Fitting a nanobody to a PIN domain nuclease

A greasy patch surrounded by charges poses an awkward chemical problem: a binder must cover the nonpolar groups while accommodating the polar ones that it pulls out of water. This site, on the PIN domain nuclease of a Bacteroidota toxin-antitoxin system, was such a surface, with phenylalanine and isoleucine side chains lying among glutamates, lysines and exposed backbone. The structures and binding changes described here all came from computation, and none was measured.

Target sequence: MNLLLDTHIIIWFITNDDKLSKKIKDLIEDSKNKCFVSIASYWELSIKYTLGRLNLNSTIEEIFSIIEKSGFDILPITLNHIIQLSKLEHSHNDPFDRLMISQSIIEKLYMVSNDNYFPAYKIQLINK

Starting nanobody: EVQLVESGGGLVQAGGSLRLSCVASGIPVEKLAMAWYRQPPGNERDWVATIVRRRTKYADSVKGRFTVSRDNAKNTLYLQMNSLEPEDTATYYCWDFLRKIWGQGTLVTVSS

Folding the sequences together gives this model.
């Protein structure tokens, strides 16, 4: 499977956080699966870091380094992703989530997230 | 407190193999985001390989020749080095990303 990981999933994985279920850990660790991280997640992390809301004892460069060195591929934003945003039916306020949902649709990826708003979208969602 | 101790370095001829060990204490090795780095004589430390949980990534210069693994029962991270070249001569360090802890290093010398 080709997976798109949301920002929380990435952080929970690299920090070995118990909030990450065994099911999702096993999917991410399976060598048959290719894991993508949106450039939007890096942007979101940068914002959280600047606001002092990213509770890690690391610089932003160190955090980005561990994500890259974990073997996750960066998914860039394309114009088709932006066009897909205008077609989303709803409708929660998180612009990063909406962009990642659009990317999952266009790139035909399985979206991996525990976010309570994602089930409302018609996407291939892996949660819990 | 967390401590990392490398071992297994030595002198080996080109084309040979060597396995380095990094024994972790103070935390289970499976909970660590870890890497191997190497410092060639007179140079800076270069990234070699990373293991985060069961995901691994390698520097292009070692891809296909080096393998990272771990043994949770021995609380040990391994670096299996095959098809060694003189350019692999360096002091090898294990590194804990989140705690920013280095081991003391183990010297590998590859003779031509």
């Amino acid at each position: 499977m080709n997976l798109l990981l949301d920002t929380h999933i990435i952080i929970w994985f690299i920090t070995n956080d118990d909030k990450l279920s065994k099911k999702i850990k096993d999917l991410i660790e399976d060598s048959k699966n290719k894991c993508f991280v949106s450039i939007a997640s890096y942007w979101e992390l940068s914002i959280k870091y600047t606001l002092g809301r990213l509770n890690l004892n690391s610089t932003i460069e160190e955090i980005f380094s561990i994500i890259e060195k974990s073997g996750f591929d960066i998914l860039p934003i394309t114009l088709n992703h932006i066009i897909q945003l205008s077609k989303l039916e709803h409708s929660h306020n998180d612009p990063f989530d909406r962009l990642m949902i659009s990317q999952s649709i266009i790139e035909k990826l399985y979206m991996v997230s525990n976010d309570n708003y994602f089930p409302a979208y018609k996407i291939q969602l892996i949660n819990k | 407190e967390v401590q990392l101790v490398e071992s297994g370095g030595g002198l080996v001829q080109a084309g040979g193999s060597l396995r380095l060990s990094c024994v972790a204490s103070g935390i289970p090795v499976e909970k660590l985001a870890m890497a191997w780095y190497r410092q060639p004589p007179g140079n800076e430390r270069d990234w070699v390989a990373t293991i985060v949980r069961r995901r691994t990534k390698y520097a292009d210069s070692v891809k296909g020749r080096f393998t990272v693994s771990r043994d949770n029962a021995k609380n040990t991270l391994y670096l299996q080095m095959n098809s060694l070249e003189p350019e692999d001569t360096a002091t090898y360090y294990c590194w804990d990303f989140l705690r920013k802890i280095w081991g003391q290093g183990t010297l590998v010398t590859v003779s031509s």

Residues are numbered sequentially along each chain, without an antibody numbering scheme. At the start, the nanobody's CDR2 lay against target F13, I14 and their neighbours, CDR1 touched target N16 and I66, and CDR3 reached target T15, E62, I66 and K69. Framework W47 also rested on target K69. Each trial was made on, and compared with, the working design, meaning the best one so far.

The first trial, V52→G in CDR2, ranked far worse. The valine had sat against target F13, I14 and S70, and without it no reliable complex could be modelled. Glycine probably left that hydrophobic patch uncovered, and may also have loosened the loop.

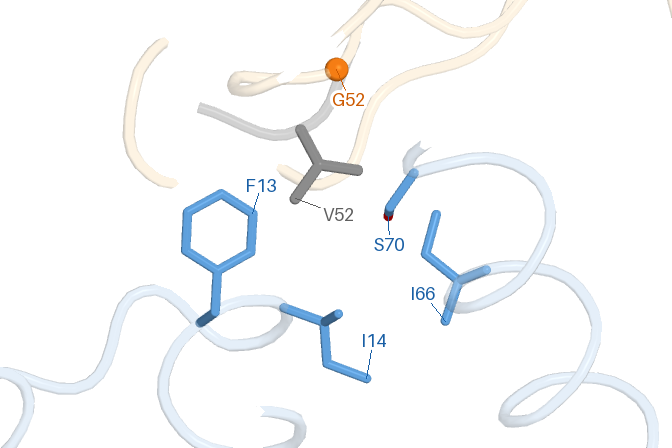
V52→G beside target F13, I14, I66 and S70, with the old side chain in gray, the new one in orange and target residues in blue. The close-ups each come from a single predicted structure, whose polar contacts are dashed; the text goes by what most predictions agree on, which may be fewer bonds.

The second trial combined A33→P in CDR1, R54→K and R55→Y in CDR2, and K100→H in CDR3, and the modelled interface deteriorated severely. The variant had no dependable placement, so blame could not be divided. R55 had much to lose, however: it lay against target F13, I28, C35 and F72 while hydrogen bonding to the backbone of target I28, S70 and G71, an arrangement tyrosine could hardly copy.

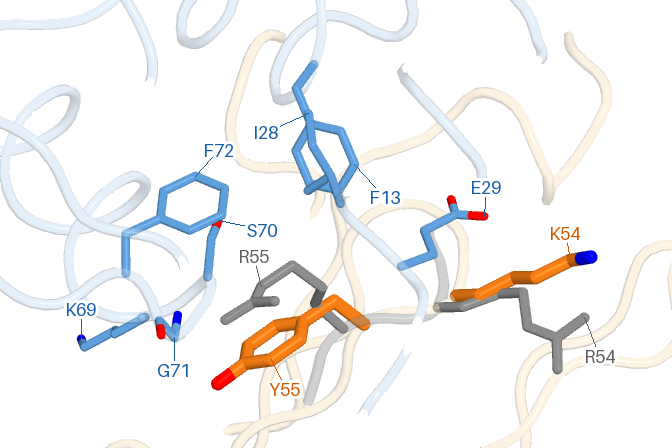
R55→Y and R54→K with target F13, I28, E29, S70, G71 and F72.

With F97→Y in CDR3, the ranking was essentially unchanged. The ring stayed on target I66 but left K69. Elsewhere, binder A33 lost touch with I66 and binder R54 formed a salt bridge to target E29. The hydroxyl seemed tolerated without adding anything, and the starting design stayed in place.

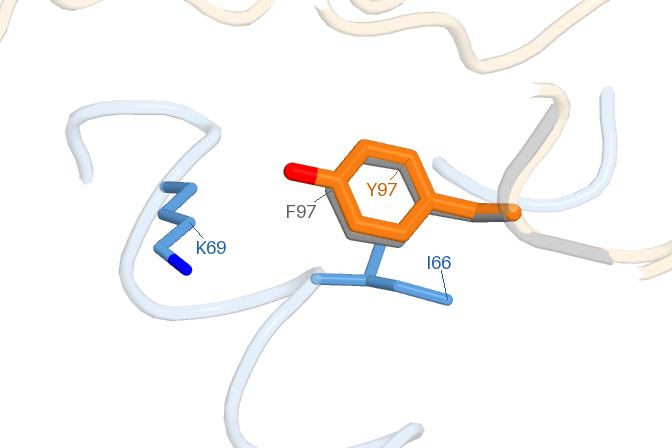
F97→Y next to target I66 and K69.

K100→M, also in CDR3, was predicted to boost binding. The lysine had made a salt bridge with target E62, whereas methionine lay along target S58, T59 and E62. Binder W95 also gained packing and a hydrogen bond with E62, and the R54 bridge to target E29 appeared again, although binder K31 eased away from target N16. An exposed salt bridge often earns little because water solvates both partners well, so the broader fit of a neutral chain was plausibly worth more. This became the working design.

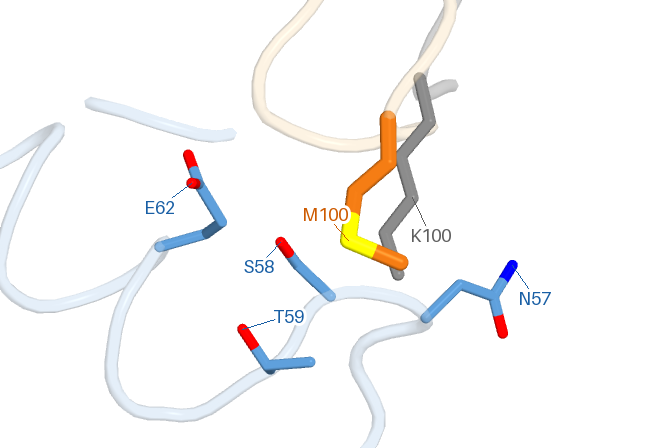
K100→M alongside target N57, S58, T59 and E62.

The next trial paired V52→I with F97→W and ranked worse. Isoleucine touched the same target residues that valine now did, F13, I14 and I66. Tryptophan reached target I14, S58 and I63 and kept I66, but lost the contact with K69 and a backbone hydrogen bond to S58. Binder A33, W95 and M100 also lost contacts. The extra bulk may have displaced its neighbours, though neither mutation was tested alone.

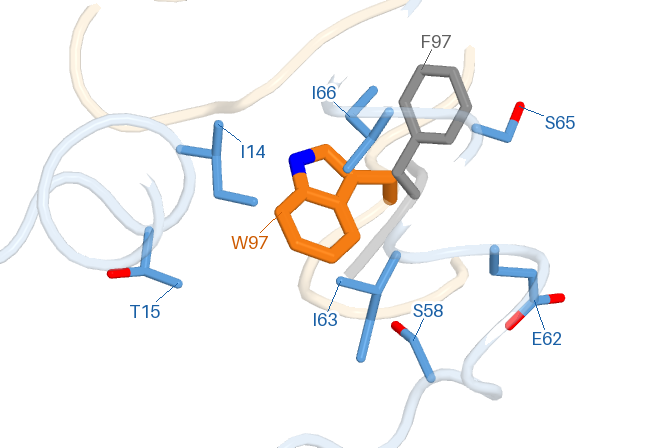
F97→W among target I14, S58, E62, I63 and I66.

K31→A in CDR1, together with R53→E, R54→H and R55→F in CDR2, was predicted to diminish binding sharply. No convincing complex emerged. K31 had only grazed target N16, but R53 and R54 had both formed salt bridges with target E29. A glutamate at 53 would face that like charge, and phenylalanine at 55 could not donate the arginine's hydrogen bonds, so there were several possible causes.

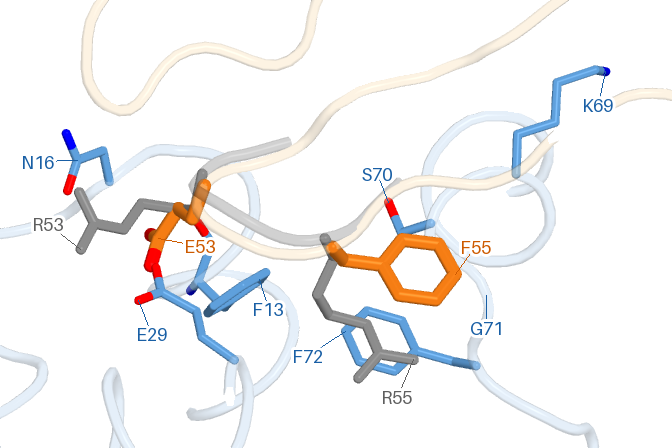
R55→F and R53→E, laid onto the earlier design's pose, near target F13, N16, E29, S70, G71 and F72.

When R53→N was combined with F97→Y, the modelled interface improved. Asparagine gave up the salt bridge to target E29, kept the packing on F13, N16 and K25, and hydrogen bonded to K25 and the F13 backbone. A short neutral amide may suit a spot so near a target lysine better than another positive charge. Binder K31 also gained a hydrogen bond to the target N16 backbone and a salt bridge to D18, outlasting small losses at binder R55 and K57, while Y97 kept its hold on target S58 and I66. The tyrosine's earlier neutrality pointed toward N53 as the cause, but that test had used a different background. Both mutations were carried forward.

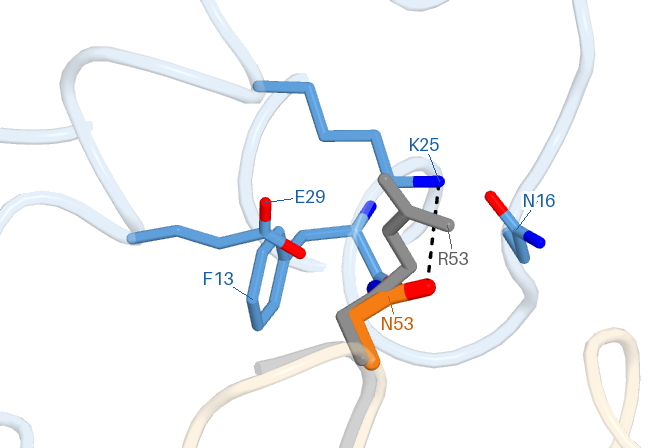
R53→N with target F13, N16, K25 and E29.

A trial of R54→I and R55→G in CDR2 with Y97→F and L98→I in CDR3 ranked far worse. Its position on the target was too uncertain to read. Phenylalanine had already served at 97, and L98, which touched target T15, was changed conservatively. Stripping away the R55 side chain was the most obvious suspect, though not an isolated one.

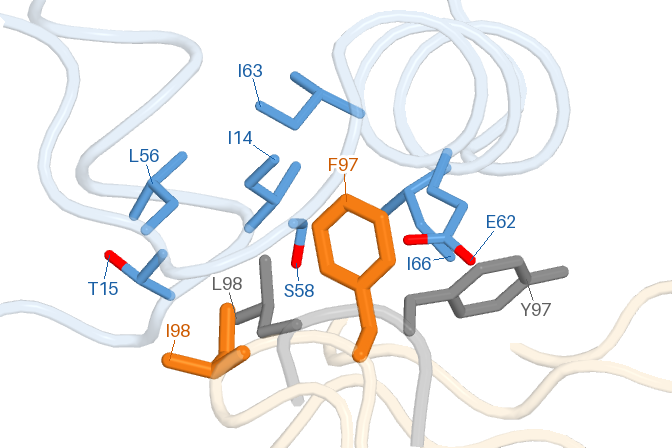
Y97→F and L98→I near target I14, T15, S58, E62 and I66.

The modelled interface also deteriorated badly with R55→I, Y97→Q, L98→T and M100→Q. Again there was no trustworthy complex to inspect. The set removed the hydrogen-bonding group at 55 and made the CDR3 residues covering target T15, T59 and I66 more polar, and either could have been costly.

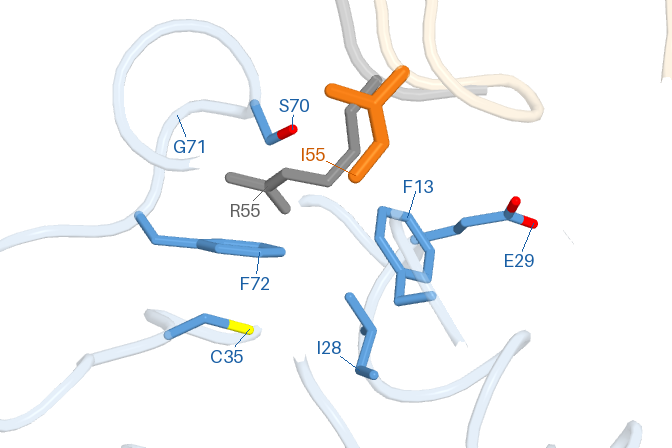
R55→I with target F13, I28, C35, S70, G71 and F72.

E30→S, L32→M and M34→N in CDR1, made along with T56→K in CDR2, ranked better. The contacts did not explain why. Position 30 kept its backbone hydrogen bond to target N16, the other three had no consistent contact before or after, and binder N53 actually lost its hydrogen bond to target K25. Loop shape or overall charge may have mattered. All four entered the working design.

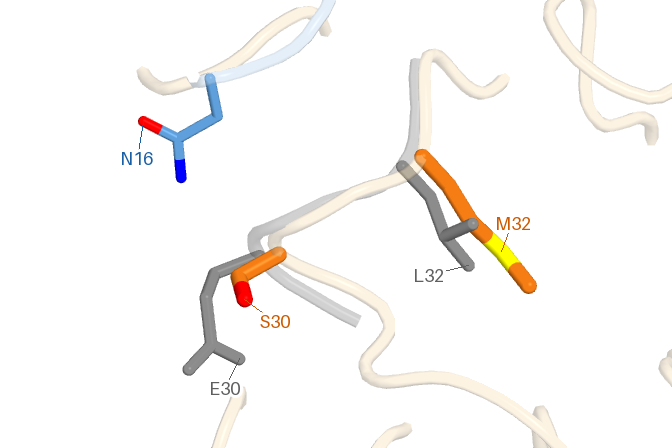
E30→S and L32→M near target N16.

R55→P on its own was predicted to diminish binding greatly. Proline still touched target F13 and S70, but lost F72 and the hydrogen bonds to the backbone of I28, S70 and G71. Binder V52 slipped off target F13, and W95 and M100 off target E62. The arginine thus seemed to be an anchor, its guanidinium group well suited to backbone carbonyls, and proline's rigid ring may have disturbed the loop as well.

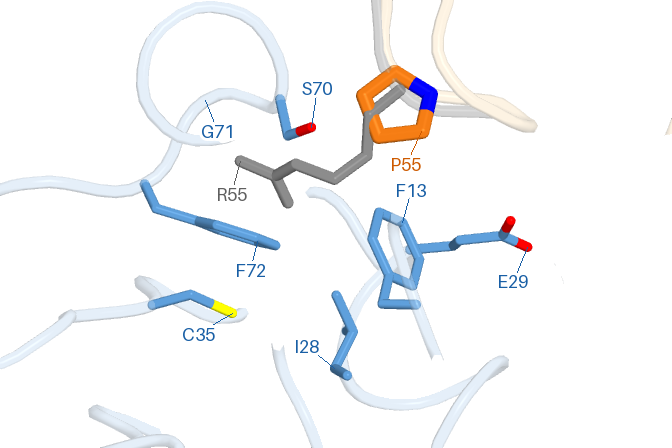
R55→P facing target F13, I28, S70, G71 and F72.

The single mutation Y97→R ranked far worse. Arginine kept the contacts with target S58 and I66 and added a salt bridge to E62 and a hydrogen bond to S65, while binder L98 gained a backbone hydrogen bond to S58. The only contact lost was that of binder W95 with target E62. Presumably the new bonds did not repay the cost of drawing a charge out of water and replacing the ring on I66.

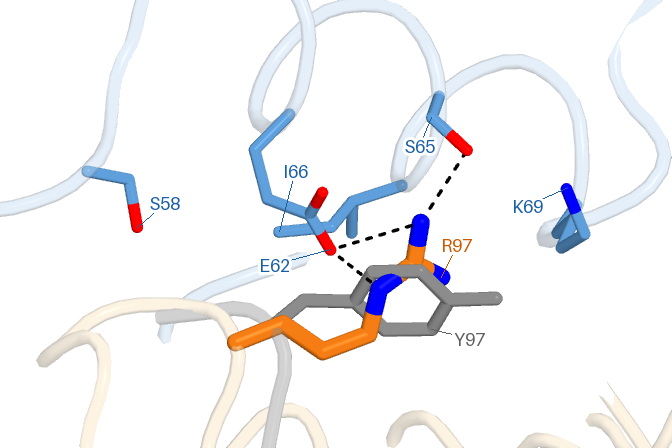
Y97→R beside target S58, E62, S65, I66 and K69.

With K31→S and R54→Y, the modelled interface deteriorated. Serine merely brushed target T15, losing the lysine's salt bridge to D18 and its hydrogen bond to the N16 backbone. Tyrosine preserved the packing and backbone hydrogen bond that position 54 made with target E29, and binder N53 regained its bond to target K25. The visible losses were therefore at 31, although removing a positive charge near E29 could also have counted.

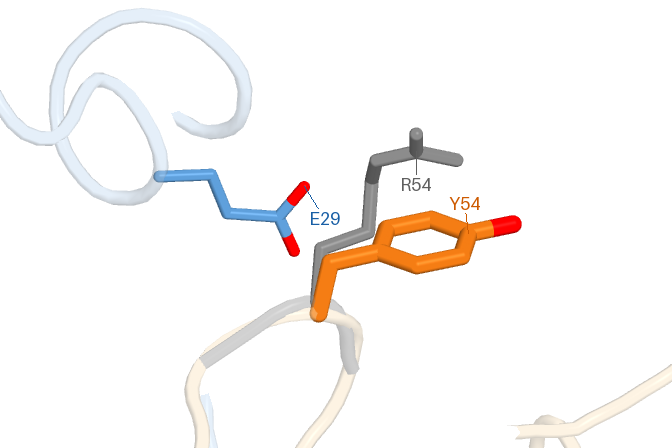
R54→Y against target E29.

A33→Y, R55→V, Y97→A and M100→T together were predicted to diminish binding drastically. The nanobody could not be placed with any assurance. Tyrosine at 33 might have crowded target I66 just as alanine at 97 uncovered it, while the side chains at 55 and 100 were both shortened.

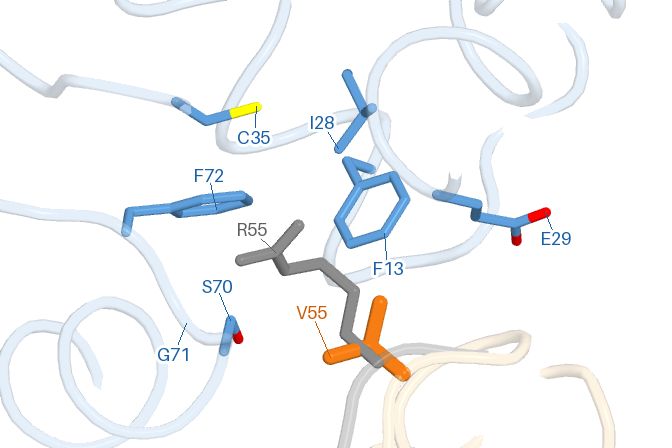
R55→V, from the combined variant, with target F13, I28, S70, G71 and F72.

R55→V was then tried alone and ranked worse. Valine lay against target F13, E29 and S70 but lost F72 and the hydrogen bonds to the target backbone, and binder V52 came off target I14. As with proline, nonpolar contact apparently could not replace the arginine's reach and hydrogen bonding. The drop was milder than in the previous trial, suggesting that the other mutations there had added damage of their own.

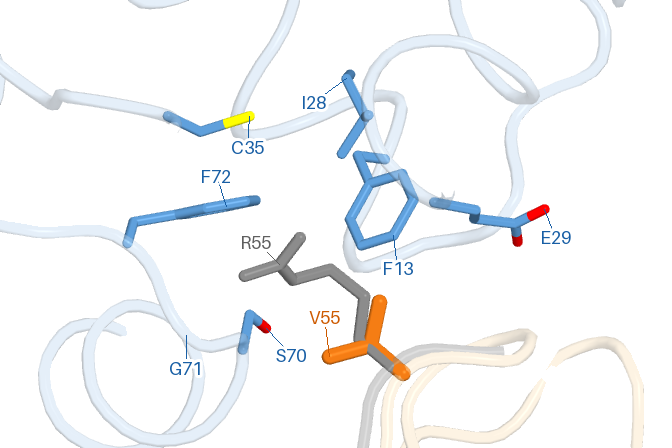
R55→V as a single mutation, near target F13, E29, S70 and F72.

After M100→D, the modelled interface deteriorated steeply. Aspartate lost the methionine's contacts with target S58 and T59 and put a negative charge close to E62. Binder L98 also left target I66, and new hydrogen bonds from binder K57 and L98 did not compensate. Lost packing and charge repulsion together offered a likely explanation.

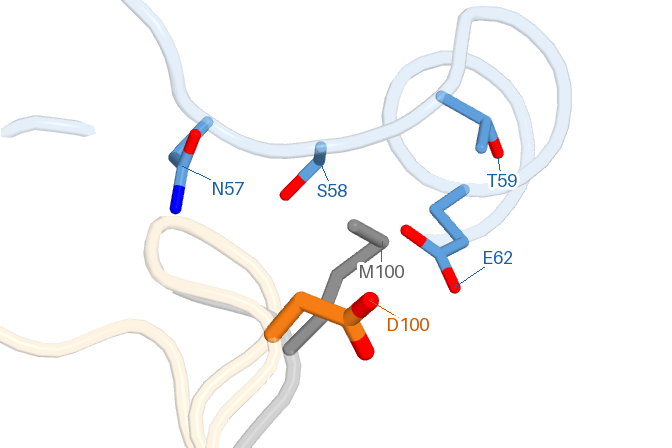
M100→D beside target S58, T59 and E62.

The combination of S30→D, N53→G, R54→K and Y97→R ranked far worse. Positions 30 and 54 kept their backbone hydrogen bonds to target N16 and E29. Glycine at 53 lost the bond to the target F13 backbone and the packing on N16 and K25. R97 again paired with target E62 as binder W95 lost that contact, and here it also approached the like charge of target K69. Given its result alone, that arginine could have accounted for much of the fall.

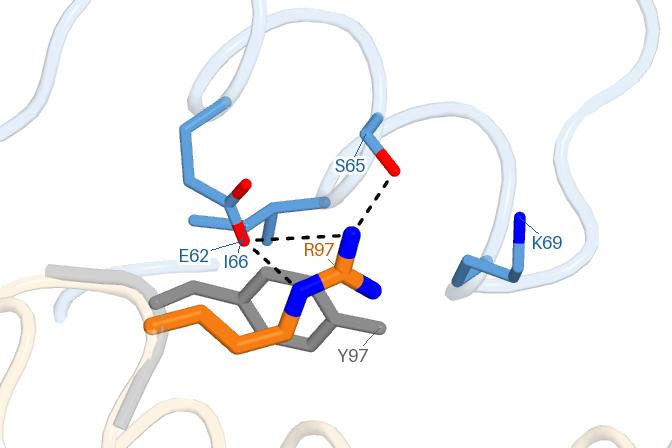
Y97→R, from the combined variant, with target E62, S65, I66 and K69.

The best design overall was therefore the one from the tenth trial, carrying E30→S, L32→M, M34→N, R53→N, T56→K, F97→Y and K100→M. It ranked far better than the start, and its interface was predicted with confidence.

Final nanobody: EVQLVESGGGLVQAGGSLRLSCVASGIPVSKMANAWYRQPPGNERDWVATIVNRRKKYADSVKGRFTVSRDNAKNTLYLQMNSLEPEDTATYYCWDYLRMIWGQGTLVTVSS

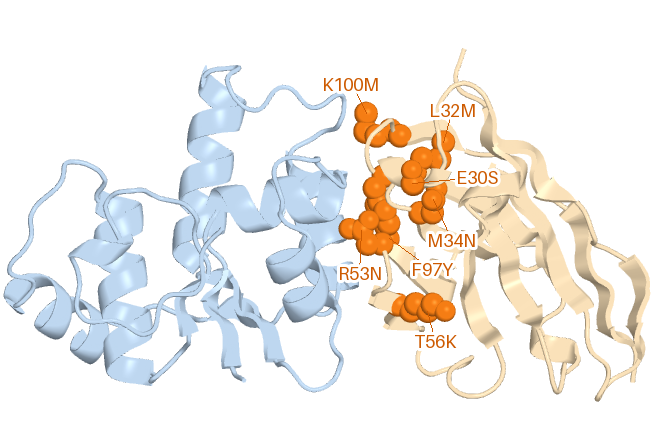
The whole final complex, with the target in pale blue, the binder in pale orange and the side chains that differ from the start as orange spheres.

For this target, the predictions favor a binder anchored through CDR2, with arginine at 55 bonding to the backbone of target I28, S70 and G71, and a compact hydrophobic valine at 52 covering target F13, I14 and I66. In CDR3 they favor phenylalanine or tyrosine at 97 over target I66, and a long neutral methionine at 100 along target S58, T59 and E62. Less firmly, because the mutations came in groups, they favor asparagine at 53 by target F13 and K25, lysine at 31 facing target D18, and arginine at 54 beside target E29. They argue against replacing R55, emptying position 52, putting arginine at 97 or an acid at 100, and perhaps enlarging 52 and 97 together. Near target E62, they prefer close neutral packing to a salt bridge from either 97 or 100.